Q: What surface of the target, the bacterial endoribonuclease YbeY, does this 73-residue minibinder cover?

Target: MSNTCVINYSVPVSLNFDTELFVNYLCTSLTITNSFFEFTFVSVPAICDMHRVQLNDASETDIITFNLTEAPLSTLSGLIGDIYICPDIANHHARELNHSLDIEIQTLITHGILHILGYDDQNVADKKLMFAKQDHLVANYQ

Starting binder: MLELEEESPFLLTPDIRRVLVRRYARARGISEEEVLRRPGREIFRVEDNKLKILRFEPGEEEPVEITFDIRVG

Backbone model:
Amino acid sequence: MSNTCVINYSVPVSLNFDTELFVNYLCTSLTITNSFFEFTFVSVPAICDMHRVQLNDASETDIITFNLTEAPLSTLSGLIGDIYICPDIANHHARELNHSLDIEIQTLITHGILHILGYDDQNVADKKLMFAKQDHLVANYQ
Amino acid sequence: MLELEEESPFLLTPDIRRVLVRRYARARGISEEEVLRRPGREIFRVEDNKLKILRFEPGEEEPVEITFDIRVG
């Protein structure tokens, strides 16, 4: 009945927080059980190549989320996510937003998990709700 | 007529591979160990922000199909 988190480093990243502990905090806060999340930190070329293959668009993105959850009625238990984060692009965004890389990576991890939970950011109202939830969760972690 | 994609668009880490094996086993009603012993060929297709994986096995008329949602950004 426990959650599993795996962190892979295809590129080095220097963070001043425990990524597995943060994911555990998110799962507790969101009442998630029996879930598996794998995060892989990847280079700019790698995430652009994944973007190209998926959407025929090689433009930069900071995160790509694969929701492997079996359908459709499992909302808080049995979630499976494979999440790719580009720390170099995240660092660029952190500088633009005037906050630390730690905060930006925590925000991206939260963002990926919220997408797997079914949150959406395609329209203005849904985006506002999702980002408010993200900001709340990250702020509460410290 | 569809062009077959033989390479995965994402990393197939050991942990993700185990997820797939579990799904194949459940779909066939066999053990994960039996899935690992069977020769199988996987085809990957990306359509409409979904990744479809089709696993073909000798002796089976239909492939196992698994579909995943993709979000960019």

A: It covers several target strands and the neighbouring helices and loops. The binder's first helix lies over the target's Phe36, Glu38 and Leu68, while its third strand pairs with the target's backbone at Thr65 and Asn67. All structures and binding effects here are computed, not measured.

Q: The binder's Ile70, in that third strand, rests on the target's Phe66. What does I70Y do to binding strength?

A: Predicted binding strength increases, making this the running best. Tyr70 still meets Phe66, perhaps offering a broader aromatic face, and the binder's Val19 gains contact with the target's Leu68.

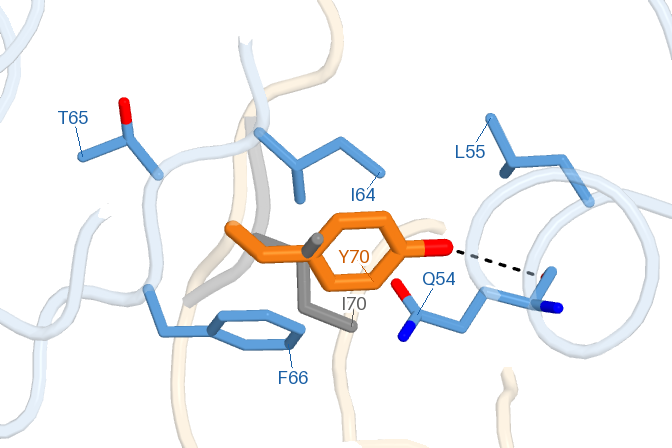
I70Y near the target's Gln54 and Phe66, with the old side chain gray, the new one orange and target residues blue. The close-ups each come from a single predicted structure, whose polar contacts are dashed; only those that persist from model to model count as bonds in the text.

Q: The binder's Val19, in the first helix, touches the target's Leu68 and Ile80. Is V19Y predicted to improve on the running best?

A: No, it is a step backward. Tyr19 keeps Ile80 but trades Leu68 for the target's Phe36, suggesting that a compact side chain fits better.

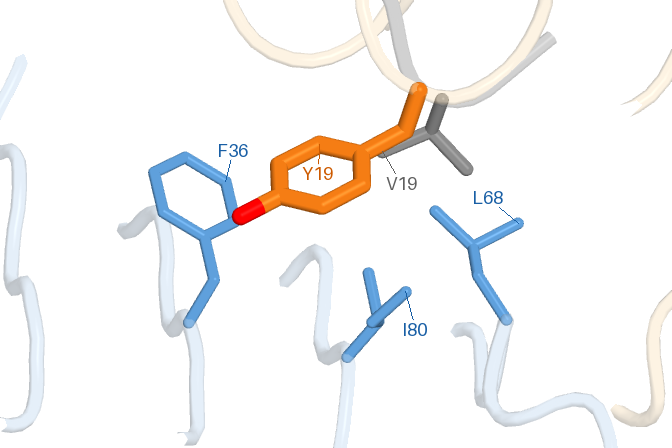
V19Y with the target's Phe36, Leu68 and Ile80.

Q: The binder's loop residue Leu11 touches the target's Thr40 and Tyr84, while its Arg71, in the third strand, pairs with the target's Thr65 and lies against His115. Would L11W with R71L bind less well than the running best?

A: Yes, less well, by prediction. Trp11 exchanges Thr40 for the target's Met50 and Phe66, and Leu71 keeps both partners. The binder's Phe10 loses Phe66, so tryptophan may displace its neighbour, but neither mutation can be blamed individually.

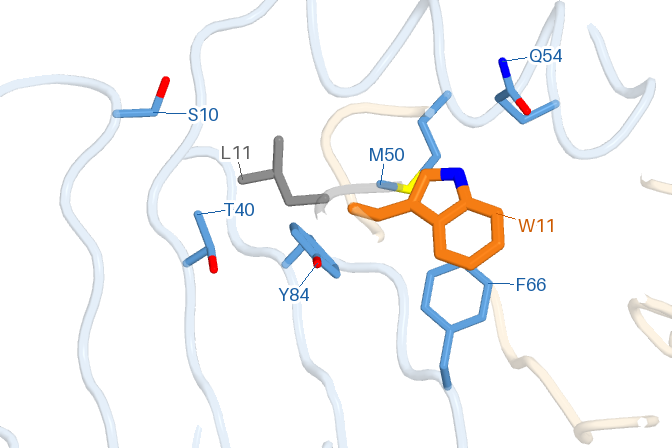
L11W near the target's Thr40, Met50, Phe66 and Tyr84.

Q: Beside Val19 and its hydrophobic contacts, the binder's Arg23 hydrogen-bonds to the backbone of the target's Leu68 and forms a salt bridge with Glu70. What is the impact of V19Y with R23Y?

A: Predicted binding strength falls sharply. Tyr19 touches only Glu70, and Tyr23 finds no lasting partner. The drop exceeds that of V19Y alone, plausibly because arginine's polar anchoring goes too.

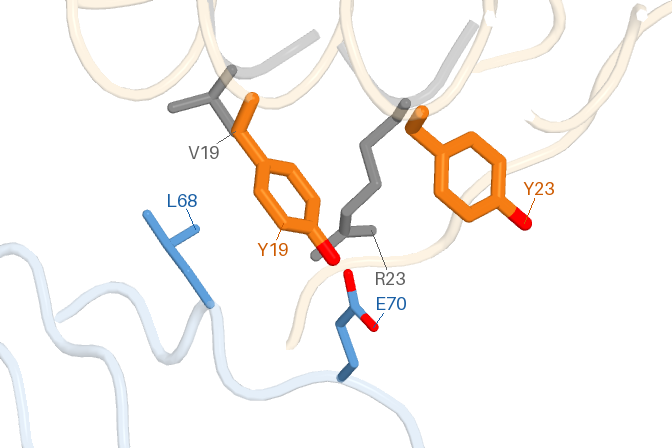
V19Y and R23Y near the target's Leu68 and Glu70, with the old binder laid onto the new pose.

Q: The binder's Ile16, in the first helix, sits against the target's Leu68 and Asp82. Is I16W an improvement?

A: No, it is predicted to be a large step backward. The mutant has no reliable modelled placement, so its contacts are unknown. Tryptophan may simply be too bulky here.

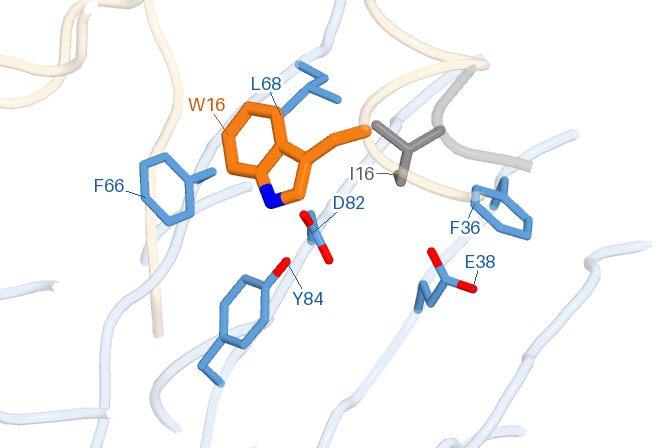
I16W near the target's Phe66, Leu68 and Asp82, with the mutant laid onto the earlier design's pose.

Q: The binder's Val72, ending the third strand, touches the target's His51, Thr61 and Ile64. Would V72A bind less well?

A: Yes, weaker binding is expected. Ala72 reaches only His51, probably leaving empty the space that valine's branches fill.

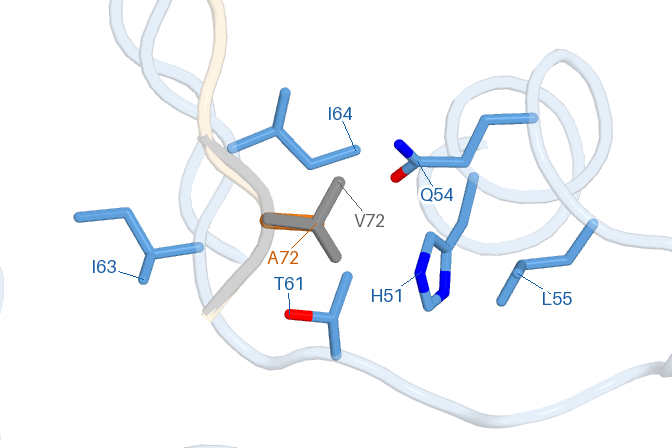
V72A with the target's His51, Thr61 and Ile64.

Q: The binder's Asp15, in the first helix, touches the target's Phe36 and lies near the similarly charged Glu38. How does D15R affect binding?

A: Predicted binding strength increases, and this mutant becomes the running best. Arg15 keeps Phe36, forms a salt bridge with Glu38 and reaches the target's Leu68 and Asp82. Turning repulsion into attraction likely helps. The binder also shifts: its Phe10 and Leu11 leave the target's Tyr84, while its Thr13 gains Phe66, Asp82 and Tyr84.

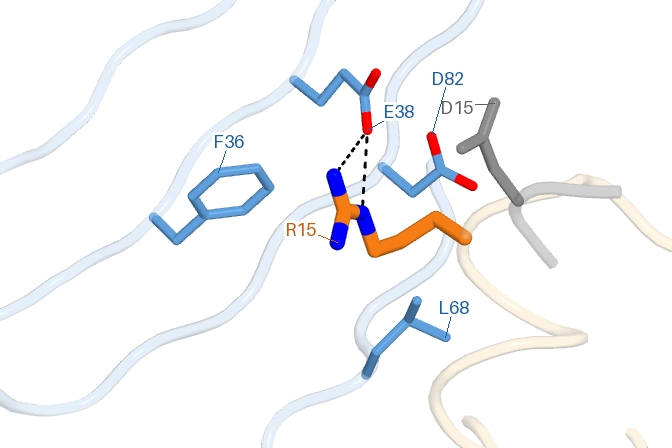
D15R with the target's Phe36, Glu38, Leu68 and Asp82, with the old binder laid onto the new pose.

Q: The binder's Arg23 still holds the target's Leu68 backbone and Glu70. Does R23Y alone improve on the running best?

A: No, the prediction is a step backward. Tyr23 only grazes Glu70. Losing both the hydrogen bond and the salt bridge is the likely cost.

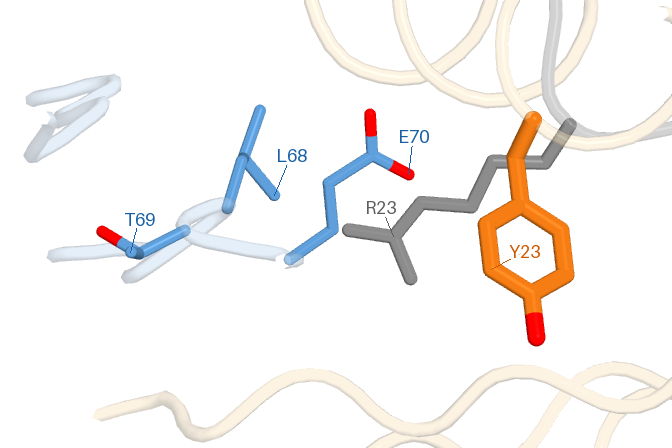
R23Y with the target's Leu68, Thr69 and Glu70.

Q: The binder's Tyr70 lies on the target's Phe66. Would the reversion Y70I bind less well?

A: Yes, far less well in the prediction. Ile70 touches Phe66 and the target's Gln54, but the binder moves, and its Arg15 loses the target's Leu68 and Asp82. Tyrosine may help seat the whole interface.

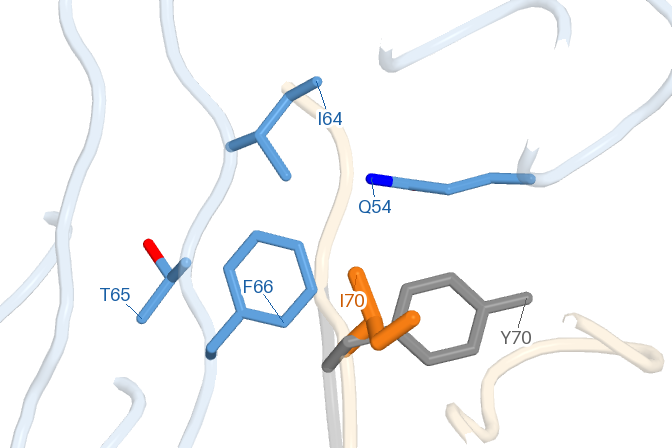
Y70I near the target's Gln54 and Phe66.

Q: The binder's Arg15 bridges to the target's Glu38 and touches Phe36, Leu68 and Asp82; its Arg71 meets the target's Thr65 and His115. What is the impact of R15V with R71K?

A: Predicted binding strength decreases. Val15 touches all four partners but cannot form a salt bridge. Lys71 keeps its contacts and adds salt bridges to the target's Asp120 and Asp121. Losing the charge at position 15 may outweigh these, though the two effects are not separated.

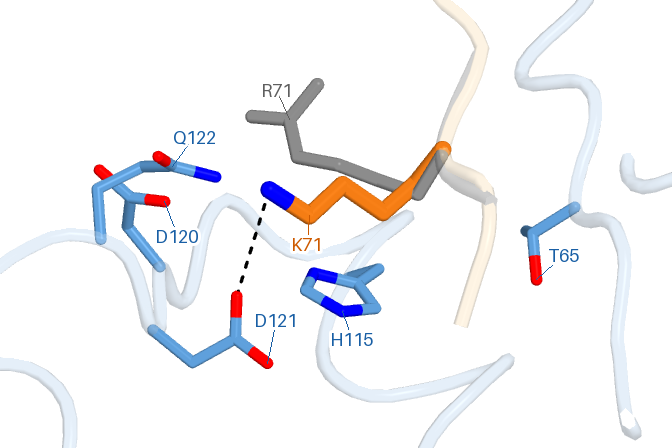
R71K near the target's Thr65, His115, Asp120 and Asp121.

Q: The binder's Phe68, in the third strand, touches the target's Leu68, as does the binder's Arg15. Is R15I with F68M an improvement?

A: No, a large setback is predicted. Met68 keeps that contact, while Ile15 exchanges it for the target's Ile80 and lacks the salt bridge to Glu38. This again fits a preference for positive charge at position 15, but F68M may contribute.

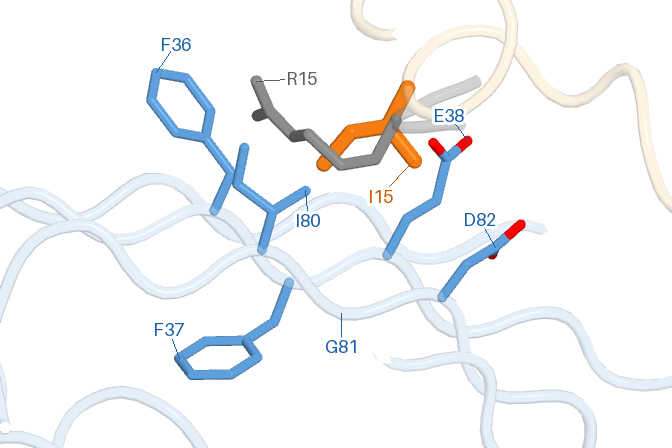
R15I near the target's Phe36, Glu38, Ile80 and Asp82, with the old binder laid onto the new pose.

Q: The binder's loop residue Thr13 touches the target's Phe66 and Tyr84 and hydrogen-bonds to Asp82. Would T13Y bind less well?

A: Yes, it is expected to. Tyr13 keeps Tyr84 and reaches the target's Met50, but loses Phe66 and the hydrogen bond. Its hydroxyl probably extends too far to replace threonine's.

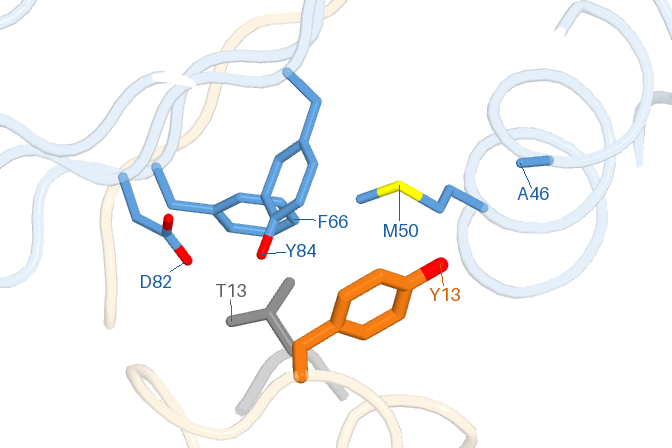
T13Y with the target's Met50, Phe66, Asp82 and Tyr84.

Q: The binder's Pro14, starting the first helix, just brushes the target's Tyr84. What does P14F do?

A: Modelled binding strength decreases. Phe14 makes no persistent contact, and the binder's Thr13 loses the target's Phe66. Proline may matter by shaping the entry into the helix.

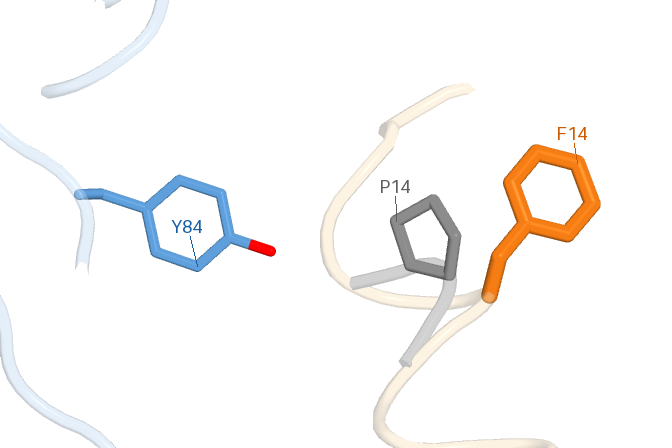
P14F beside the target's Tyr84.

Q: The binder's Arg22, in the first helix, has no regular target partner, while its Arg71 pairs with the target's Thr65 and touches His115. Is R22N with R71Y an improvement?

A: Yes, a predicted improvement, and both mutations enter the running best. Asn22 likewise has no partner. Tyr71 keeps the pairing and His115 and also leans on Thr65, although the binder's Arg23 loses its salt bridge to the target's Glu70. The ring's extra packing may help, but neither mutation earns the credit alone.

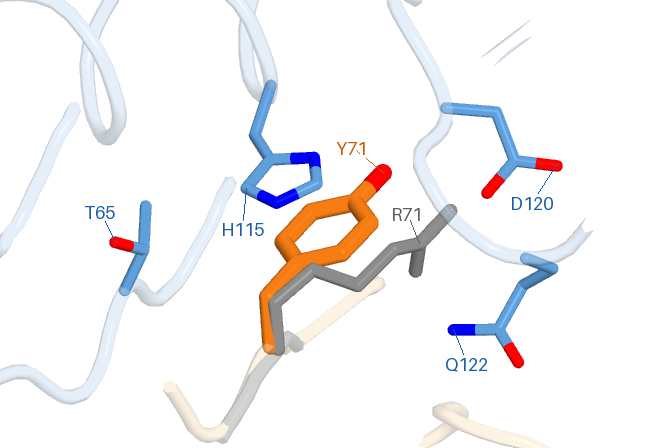
R71Y near the target's Thr65 and His115.

Q: The binder's Arg26, in the first helix, forms a salt bridge with the target's Glu70. Would R26K bind less well?

A: No, about as well by prediction, so the running best stands. Lys26 makes the same bridge, suggesting that either positive side chain serves.

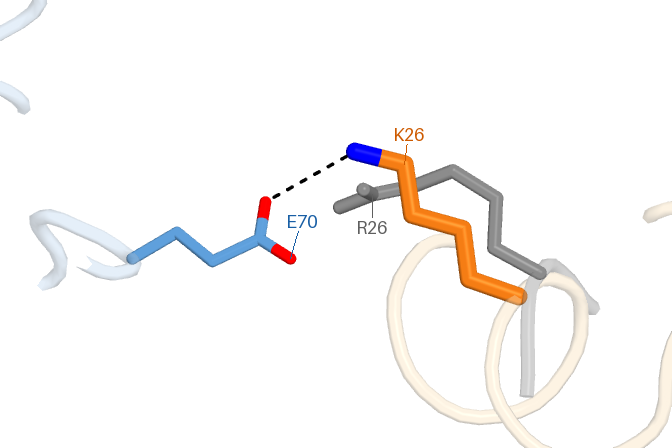
R26K with the target's Glu70.

Q: The binder's Phe68 touches the target's Leu68, and its Tyr70 now lies against the target's Phe66 and Gln54, hydrogen-bonding to the latter. What is the impact of F68L with Y70H?

A: Predicted binding strength decreases. The new leucine keeps its contact, and His70 keeps Phe66 but loses Gln54 entirely. Histidine's shorter reach could explain this, though F68L may share the blame.

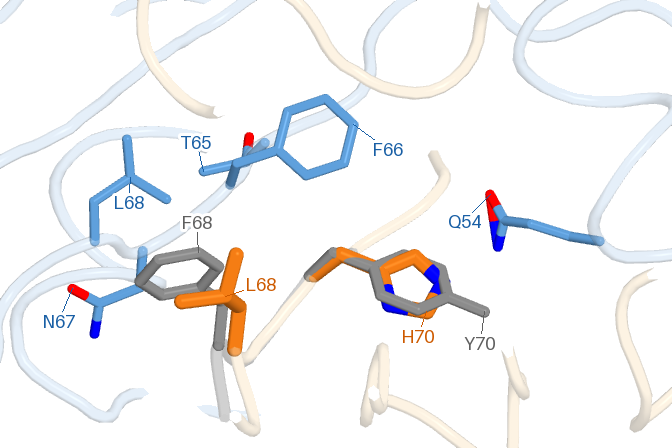
Y70H and F68L near the target's Gln54, Phe66 and Leu68.

Q: Which design is best overall?

A: The one carrying D15R, R22N, I70Y and R71Y. It is predicted to bind far better than the start, with a confidently modelled interface.

Final binder: MLELEEESPFLLTPRIRRVLVNRYARARGISEEEVLRRPGREIFRVEDNKLKILRFEPGEEEPVEITFDYYVG

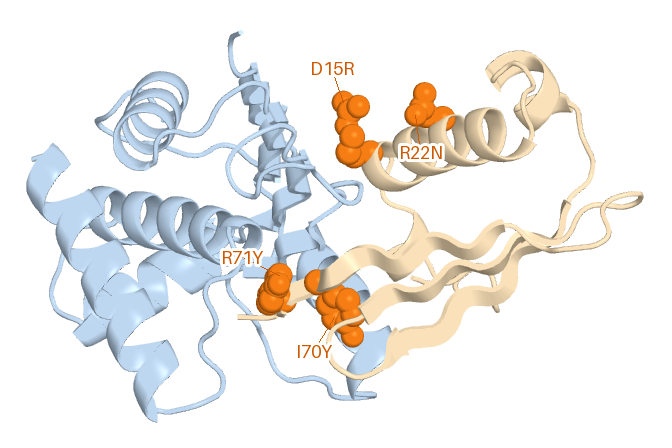
The final complex, with the target pale blue, the binder pale orange and side chains that differ from the start as orange spheres.

Q: What does this target want from a binder?

A: The predictions favor a strand paired with the target's backbone at Thr65 and Asn67. On that strand, they favor Tyr70 against the target's Phe66 and Gln54, and Val72 filling the space by the target's His51 and Thr61. The binder's Tyr71 also suits the target's Thr65 and His115, though it appears only alongside R22N.

In the binder's helix, they favor compact hydrophobic residues at 16 and 19 over the target's Leu68, edged by positive charges: Arg15 for the target's Glu38, Arg23 for the Leu68 backbone, and arginine or lysine at 26 for Glu70. Just before these, the binder's small polar Thr13 bonds to the target's Asp82, with Pro14 best retained.

They disfavor an acid facing the target's Glu38, large aromatics at binder positions 13, 14, 16, 19 and 23, and smaller side chains at 70 and 72.